Mutations in an antibody Fv against a Bacillaceae cytosolic protein

The target is a cytosolic protein from Bacillaceae: MKTIYDVRQLLKKYGTYIYTGNRLGDLELMEMEIEELQQYGFIQKEDYISAKLLLRKETAIIRDQQKREGKNK

The starting Fv, numbered sequentially along each chain: VH: QVQLVQSGAEVKKPGSSVKVSCKASGGTSDNYSISWVRQAPGQGLEYLGYIVSINGNTNYNEKFKGRVTITADKSTSTAYMELSSLRSEDTAVYYCARVERKSGSVSRGKMVWGQGTMVTVSS VL: DVVMTQSPLSLPVTLGQPASISCRSSQSLLTDLGNNLLNWFQQRPGQSPRRLIYKGSNRDSGVPDRFSGSGSGTDFTLKISRVEAEDVGVYYCMQQREGRWTFGQGTKLEIK

Co-folded model of the target and the binder:
């Protein structure tokens, strides 16, 4: 698992589609759904850890971009 | 509404095996897990393991290491639990429990339990 | 492995009075997303178990609001605000870290 697209495909396989129009909000919801899949044994720990790390990395990138954009305003 | 129907009661001799079935009827999803739990007479609940329908992932309670096998047949919507090398202490009611994956959350889906299967192990 | 400890193991209660059941976990059940991986079950005499509470405090569908769950981390409580005759049975807490279930010993609720 290498990209946020891969995380979205994993969620889609288990019937979850998250497209709210808010990128940070979507990432938070995706992490919650990934946690639930692992809690109920739908996915292995390895997939859970990989997905969680990808989601948190992307969240950090977006928050850093927003900080820079706010600084330029 | 999903209902789980388990196979009938069984009387087994020590050293033999038992295979309990758990069939889902009603509106069935491809995204579910089946967990197996047993209860010895007058005792509490004890987890055996689970299977996930879509990928066949299993997990087993280490107490039963090598004696429990959980399988599923998607074409018949039926899960199976097989316990081998039976002992008198394996006498219990065996339950299946199903949680379906629905859009938004697994924990928001209703947990459904089978009626239980009495397995008696006696010489 | 996670050890789940319930108290009391036997709980005689007068009809209409509150009841409280404690559950302790040997390891924290709180995730970094703020979810407690703790469930409560009711088993009436001769029946299959029924989930009452999931994620520590959320009532399952169809569960009366006299049932409530509270607590976080390692200490959890199930409360019944006013006990009714139909509440007789055994109550179990259950942890589900990493999809693996561990039940407490059970608490038998009886009407005295």
């Amino acid at each position: 698992m290498k990209t946020i697209y891969d995380v979205r495909q994993l969620l889609k396989k288990y019937g979850t589609y998250i497209y709210t129009g808010n990128r940070l909000g979507d990432l938070e919801l995706m992490e919650m759904e990934i946690e639930e899949l692992q809690q109920y044994g739908f996915i292995q720990k390895e997939d859970y850890i990989s997905a969680k790390l990808l989601l948190r990395k992307e969240t950090a990138i977006i928050r850093d971009q927003q900080k820079r954009e706010g600084k330029n305003k | 509404q999903v209902q789980l129907v388990q196979s009938g009661a069984e009387v087994k001799k020590p050293g033999s095996s038992v295979k309990v079935s758990c069939k889902a009827s009603g509106g069935t999803s491809d995204n579910y897990s089946i967990s197996w739990v047993r209860q010895a007479p007058g005792q509490g609940l004890e987890y055996l393991g689970y299977i996930v329908s879509i990928n066949g992932n299993t997990n087993y309670n280490e107490k039963f290491k090598g004696r429990v096998t959980i399988t599923a047949d998607k074409s018949t919507s039926t899960a199976y639990m097989e316990l081998s090398s039976l002992r008198s202490e394996d006498t219990a009611v065996y339950y299946c429990a199903r949680v379906e994956r629905k859009s938004g959350s697994v924990s928001r889906g209703k947990m459904v339990w089978g009626q239980g299967t009495m397995v008696t192990v006696s010489s | 492995d996670v050890v789940m400890t319930q108290s009391p193991l036997s709980l005689p209660v007068t009809l209409g009075q509150p009841a409280s059941i404690s559950c302790r976990s040997s390891q924290s059940l709180l995730t970094d997303l703020g979810n407690n991986l703790l469930n409560w079950f009711q088993q009436r005499p001769g029946q299959s178990p029924r989930r009452l509470i999931y994620k520590g405090s959320n009532r399952d569908s169809g569960v009366p609001d006299r049932f409530s769950g509270s607590g976080s981390g390692t200490d959890f409580t199930l409360k019944i605000s006013r006990v009714e005759a139909e509440d007789v049975g055994v109550y179990y807490c259950m942890q589900q870290r990493e999809g693996r279930w561990t039940f407490g010993q059970g608490t038998k609720l009886e009407i005295k």

All structures and binding effects here are computed rather than measured, and they may be mistaken.

The first variant changes light-chain R to N at position 97, and predicted binding goes up. The arginine, in CDR-L3, has no stable partner on the target, whereas the asparagine hydrogen bonds to target Q38. Next door, light-chain E98 gains main-chain hydrogen bonds with target Q38 and Q39, which suggests that the loop now sits better against the end of this helix. Heavy-chain V106 gives up its packing on target Y40 and F42. This variant becomes the reference, the best design so far and the basis for the next mutation.

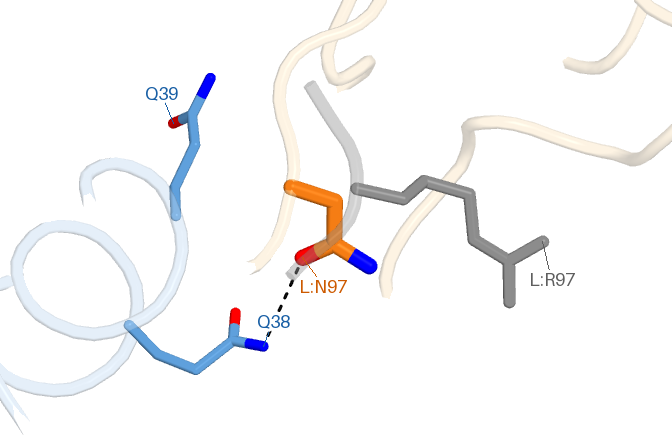
Light-chain R to N at position 97, with the old side chain gray, the new one orange, and target Q38 and Q39 blue. The close-ups each come from a single predicted structure, whose polar contacts are dashed; the text counts only contacts that most of the models share.

For light-chain L to Y at position 33 with N to R at position 97, the call is that predicted binding is sharply down. The tyrosine in CDR-L1 keeps the leucine's packing on target E31, M32 and E35 and adds a hydrogen bond to E31. However, the returning arginine forfeits the bond to Q38, and light-chain N35 and R51 lose theirs to target E35 and Y40. Undoing the earlier gain probably explains part of the drop; the tyrosine's share is not isolated.

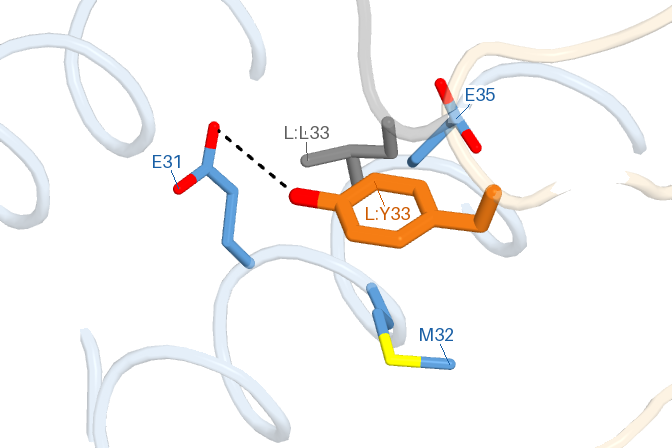
Light-chain L to Y at position 33, beside target E31, M32 and E35.

The variant with light-chain T to S at position 31 and L to I at position 37 is predicted to preserve affinity. Both are conservative changes in CDR-L1. Serine keeps the hydrogen bond to target E35 without the threonine's packing, and isoleucine rests on Q39 as leucine does. Light-chain D32 loses its salt bridge to target R56 and some contacts with Y40 lapse, at no evident net cost. The reference is unchanged.

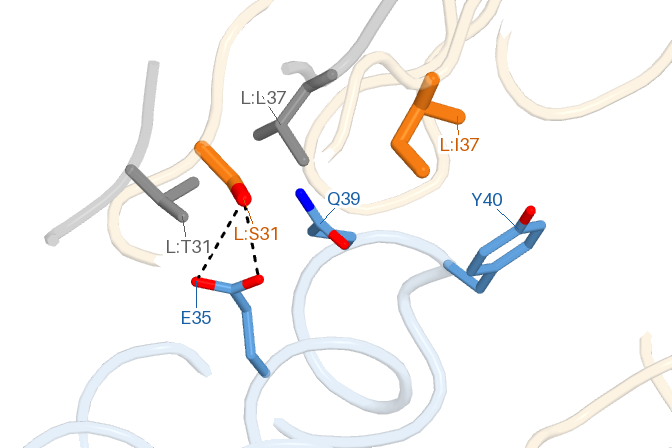
Light-chain T to S at position 31 and L to I at position 37, with target E35, Q39 and Y40.

Set against the reference, heavy-chain V to A at position 52 is modelled to bind far more weakly. This CDR-H2 residue touches target F42 either way, but alanine offers the ring much less hydrophobic surface. The neighbours also rearrange: heavy-chain Y50 picks up target Y40 and F42, while heavy-chain N31, I54 and V99 lose their packing on Y14, K13 and Y40, respectively. The valine seems to fill a space that organizes the whole patch, and it stays.

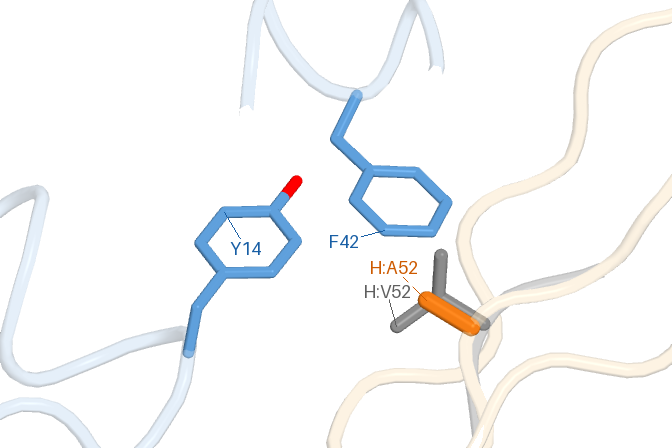
Heavy-chain V to A at position 52 near target Y14 and F42, with the old binder superposed on the new pose.

Heavy-chain N to D at position 55 is likely a wash for predicted binding. The asparagine, also in CDR-H2, hydrogen bonds to target Y14 and the backbone of F42. Aspartate keeps the first bond, loses the second and forms a salt bridge with target K13. The exchange looks roughly even, and the reference keeps its asparagine.

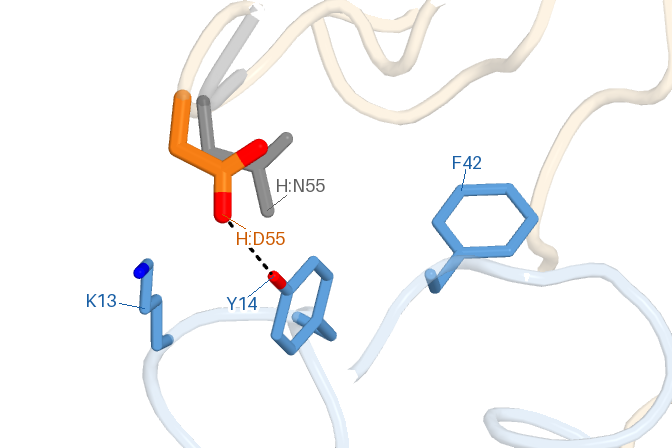
Heavy-chain N to D at position 55, with target K13, Y14 and F42.

With light-chain T to H at position 31 and N to S at position 97, computed binding goes down. Histidine retains the threonine's contacts with target E35 and adds packing on Q39. Serine, shorter than asparagine, only grazes Q39 and misses the hydrogen bond to Q38, and light-chain E98 loses its main-chain pairing with Q38. That points toward position 97, though the two effects cannot be separated. Neither mutation is kept.

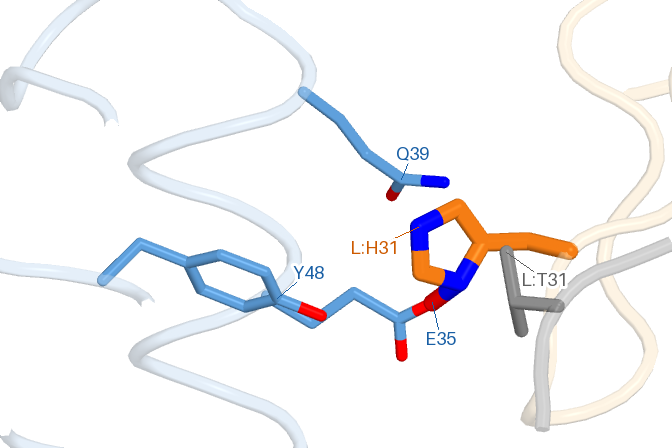
Light-chain T to H at position 31, with target E35, Q39 and Y48.

The call for heavy-chain S to P at position 103 with light-chain L to A at position 33 is that predicted binding is down. Position 103, in CDR-H3, only brushes target G15 with either residue. The leucine lies across target E31, M32 and E35, while alanine hardly reaches E35. Lost nonpolar contact is a plausible cause, although proline could also constrain its loop unfavorably. The reference stands.

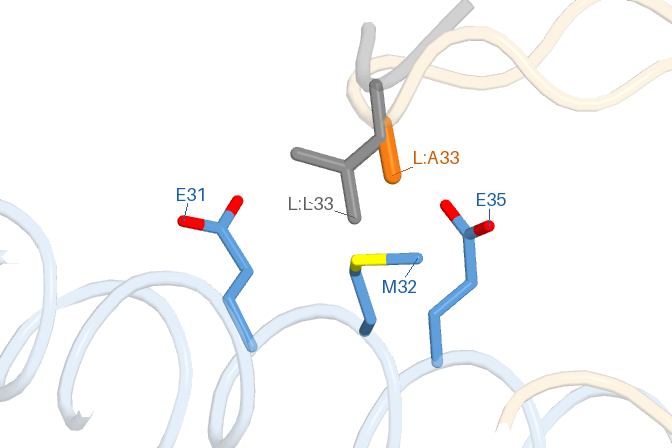
Light-chain L to A at position 33, with target E31, M32 and E35.

The variant carrying light-chain E to Y at position 98 and G to L at position 99 is predicted to lower affinity. In the reference, these CDR-L3 residues bind backbone to backbone, E98 with target Q38 and Q39, and G99 with Q39. Those bonds disappear: tyrosine finds no lasting contact and leucine only skims Q38. The loop may need a conformation that glycine adopts more easily, and both mutations are dropped.

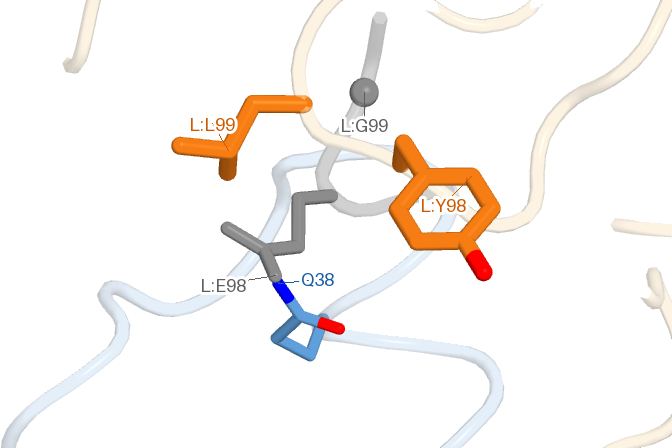
Light-chain E to Y at position 98 and G to L at position 99 near target Q38, with the old binder superposed on the new pose.

Light-chain D to W at position 32 and the reference are modelled to bind about equally. The aspartate in CDR-L1 forms salt bridges with target K52 and R56. Tryptophan instead lies against those side chains and E31, and hydrogen bonds to target Y48. Lysine and arginine have long stems that suit an aromatic ring, so packing apparently makes up for charge pairing. The aspartate remains.

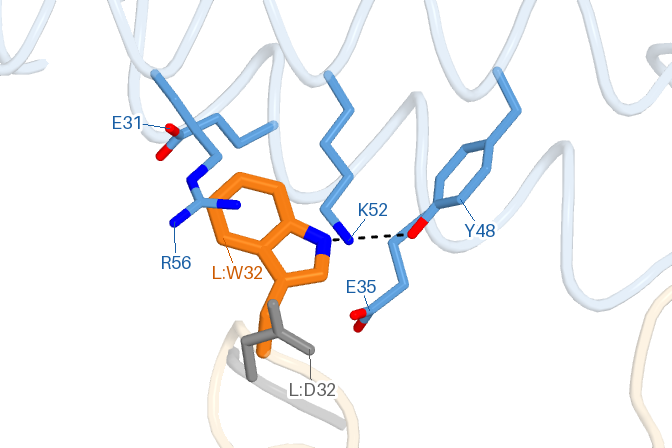
Light-chain D to W at position 32, among target E31, E35, Y48, K52 and R56.

Light-chain E to L at position 98 with G to R at position 99 is likely a setback for predicted binding. Again the main-chain bonds to target Q38 and Q39 vanish. Leucine has no steady partner, and arginine brings its positive charge close to target K45. Repulsion may contribute, but the loss of backbone pairing is what this shares with the earlier double mutation here. It is not carried forward.

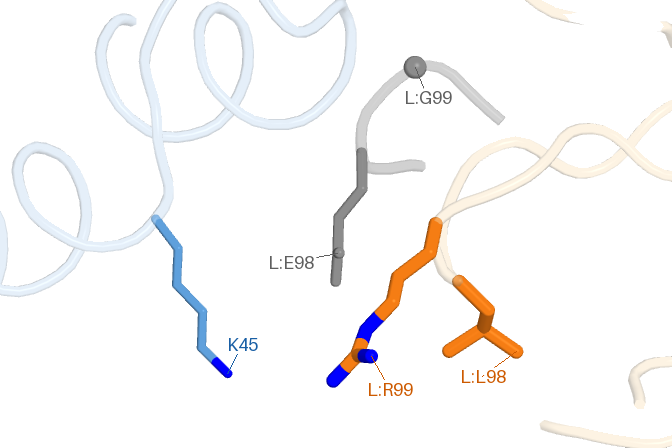
Light-chain E to L at position 98 and G to R at position 99 near target K45, with the old binder superposed on the new pose.

With heavy-chain G to D at position 104 and light-chain D to I at position 32, predicted binding falls steeply. In the reference, the CDR-H3 glycine pairs its backbone with target G15, and the aspartate bridges to K52 and R56. The variant cannot be placed reliably on the target, so its contacts offer no explanation. Since tryptophan is tolerated at position 32, the glycine is a suspect, but isoleucine need not behave like tryptophan. Both mutations are set aside.

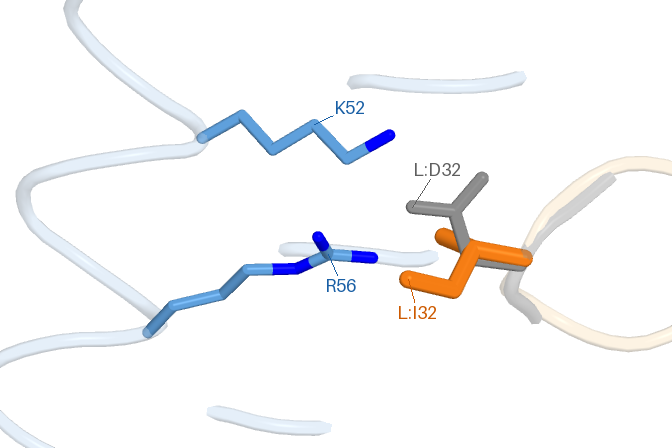
Light-chain D to I at position 32 near target K52 and R56, with the variant superposed on the earlier design's pose.

For light-chain E to N at position 98, the call is that computed binding is flat. Asparagine preserves the main-chain bonds with target Q38 and Q39 and adds a side-chain bond to Q38. The negative charge thus appears dispensable as long as the backbone stays in register. The reference retains glutamate.

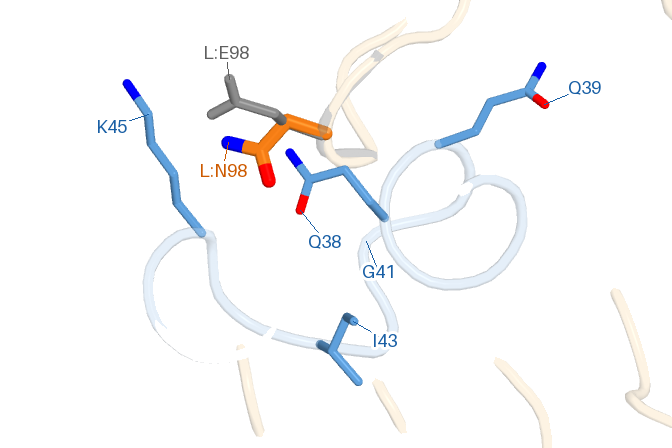
Light-chain E to N at position 98, with target Q38, Q39, G41, I43 and K45.

The variant with heavy-chain S to D at position 33 and light-chain L to F at position 37 is expected to reduce affinity. Aspartate in CDR-H1 still touches target F42, but puts a charge against a nonpolar ring. Phenylalanine extends the leucine's contact with Q39 to target E35 and E36. Meanwhile heavy-chain V99 and R101 lose their packing on target Y40 and L37. Either the charge or the added bulk could be responsible, and neither is adopted.

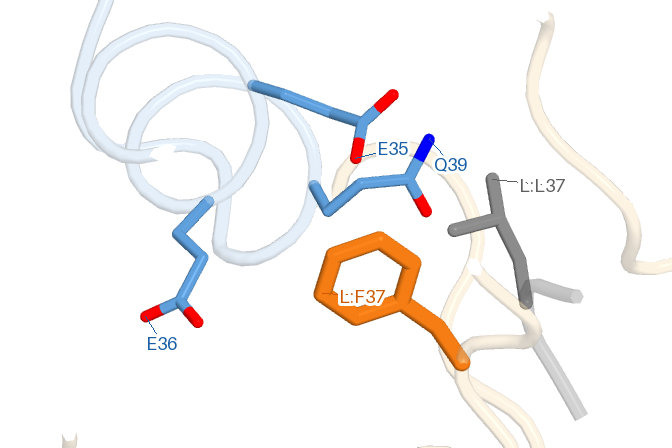
Light-chain L to F at position 37, with target E35, E36 and Q39.

Compared with the reference, heavy-chain Y to K at position 50 plus light-chain N to H at position 35 is predicted to bind much more weakly. The CDR-H2 tyrosine lies on target G41 and hydrogen bonds to its backbone; lysine bonds to the backbone of Y40 and loses that packing. Histidine in CDR-L1 keeps the asparagine's bond to target E35, but light-chain E98 loses its main-chain bonds to Q38 and Q39. A flat ring probably suits the target glycine better, though the histidine may share the blame. The reference holds.

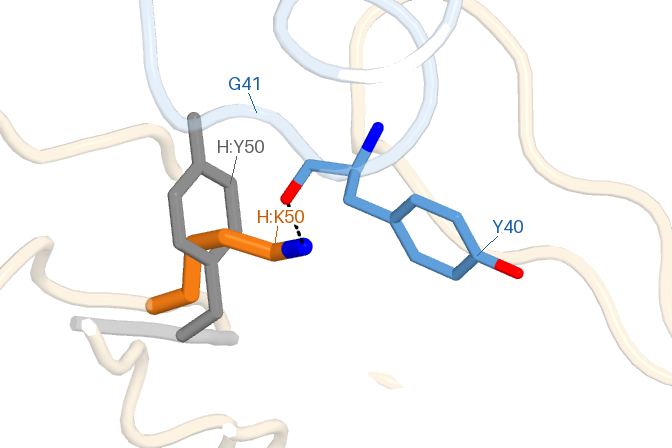
Heavy-chain Y to K at position 50, with target Y40 and G41.

Heavy-chain N to K at position 31 with N to R at position 57 is likely an improvement in predicted binding. In CDR-H1, lysine gives up a hydrogen bond to the backbone of target Y14 but spreads its packing across K13, Y14 and G15. In CDR-H2, where asparagine scarcely reaches target F42 and Q44, arginine hydrogen bonds to the backbone of G41 and F42 and leans on Q44. The longer reach seems to outweigh losses such as the bond from heavy-chain N55 to target Y14. Both mutations enter the reference, with their separate contributions unknown.

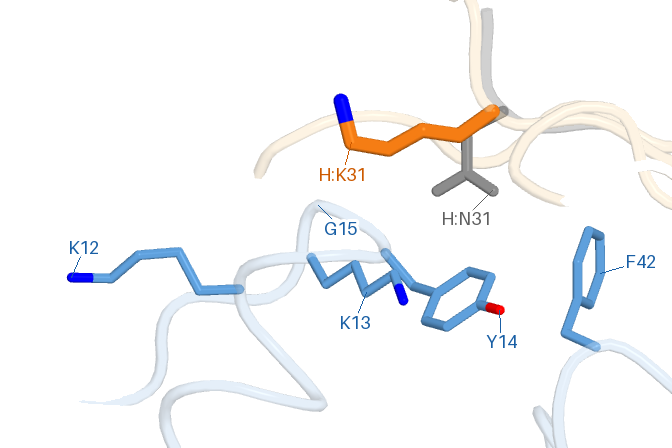
Heavy-chain N to K at position 31, with target K12, K13, Y14, G15 and F42.

With heavy-chain S to T at position 33 and light-chain K to N at position 55, predicted binding goes up. Threonine keeps the contact with target F42 and brings an extra methyl group without a charge. In CDR-L2, the lysine's salt bridge to target E36 gives way to a hydrogen bond from asparagine to Q39. Heavy-chain R108 takes over the bridge to E36, and light-chain Q96 gains a bond to Q39. Snugger packing, the rearranged polar network or both may account for the gain, and both mutations are kept.

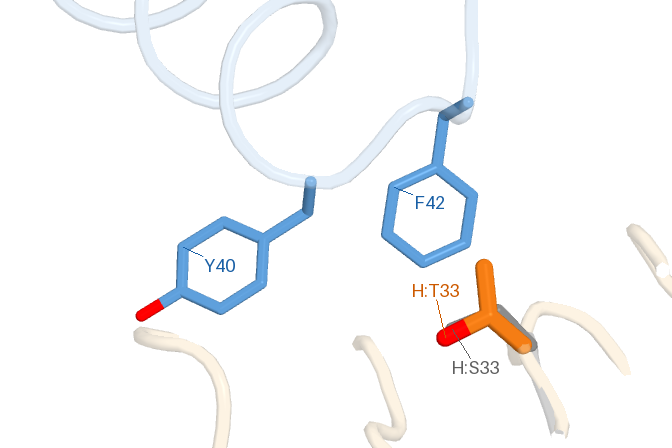
Heavy-chain S to T at position 33, with target Y40 and F42.

This variant is the best overall, carrying heavy-chain K31, T33 and R57 and light-chain N55 and N97. It is predicted to bind far better than the starting Fv, and its interface is modelled with confidence.

Its sequence is: VH: QVQLVQSGAEVKKPGSSVKVSCKASGGTSDKYTISWVRQAPGQGLEYLGYIVSINGRTNYNEKFKGRVTITADKSTSTAYMELSSLRSEDTAVYYCARVERKSGSVSRGKMVWGQGTMVTVSS VL: DVVMTQSPLSLPVTLGQPASISCRSSQSLLTDLGNNLLNWFQQRPGQSPRRLIYNGSNRDSGVPDRFSGSGSGTDFTLKISRVEAEDVGVYYCMQQNEGRWTFGQGTKLEIK

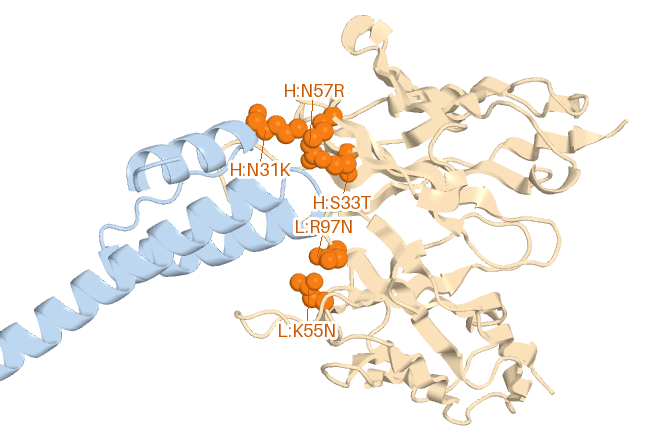
The whole final complex, with the target pale blue, the binder pale orange and the side chains that differ from the start as orange spheres.

The predictions favor a heavy chain that closely covers target Y14, G41 and F42. That means valine at position 52, where alanine alone is very costly, and probably an aromatic ring at 50 and a small uncharged residue at 33. Long basic side chains at 31 and 57 are favored as a pair. In CDR-H3, R101 and R108 meet target E33 and E36, although neither is varied, and G104 pairs with the backbone of target G15.

On the light chain, the predictions favor hydrogen bonding along target E35, Q38 and Q39: a small hydroxyl residue at position 31, asparagine at 35 and 55, and most clearly asparagine at 97. Leucine at 33 supplies packing, and positions 98 and 99 should keep their backbone pairing, with glycine the safest choice at 99. There is latitude for aspartate or tryptophan at light-chain 32, glutamate or asparagine at light-chain 98, and asparagine or aspartate at heavy-chain 55. On the less certain evidence of paired mutations, the changes to avoid are replacing either of the two contacting glycines, markedly resizing the leucines at light-chain 33 and 37, and placing a negative charge against target F42 or a positive one beside target K45.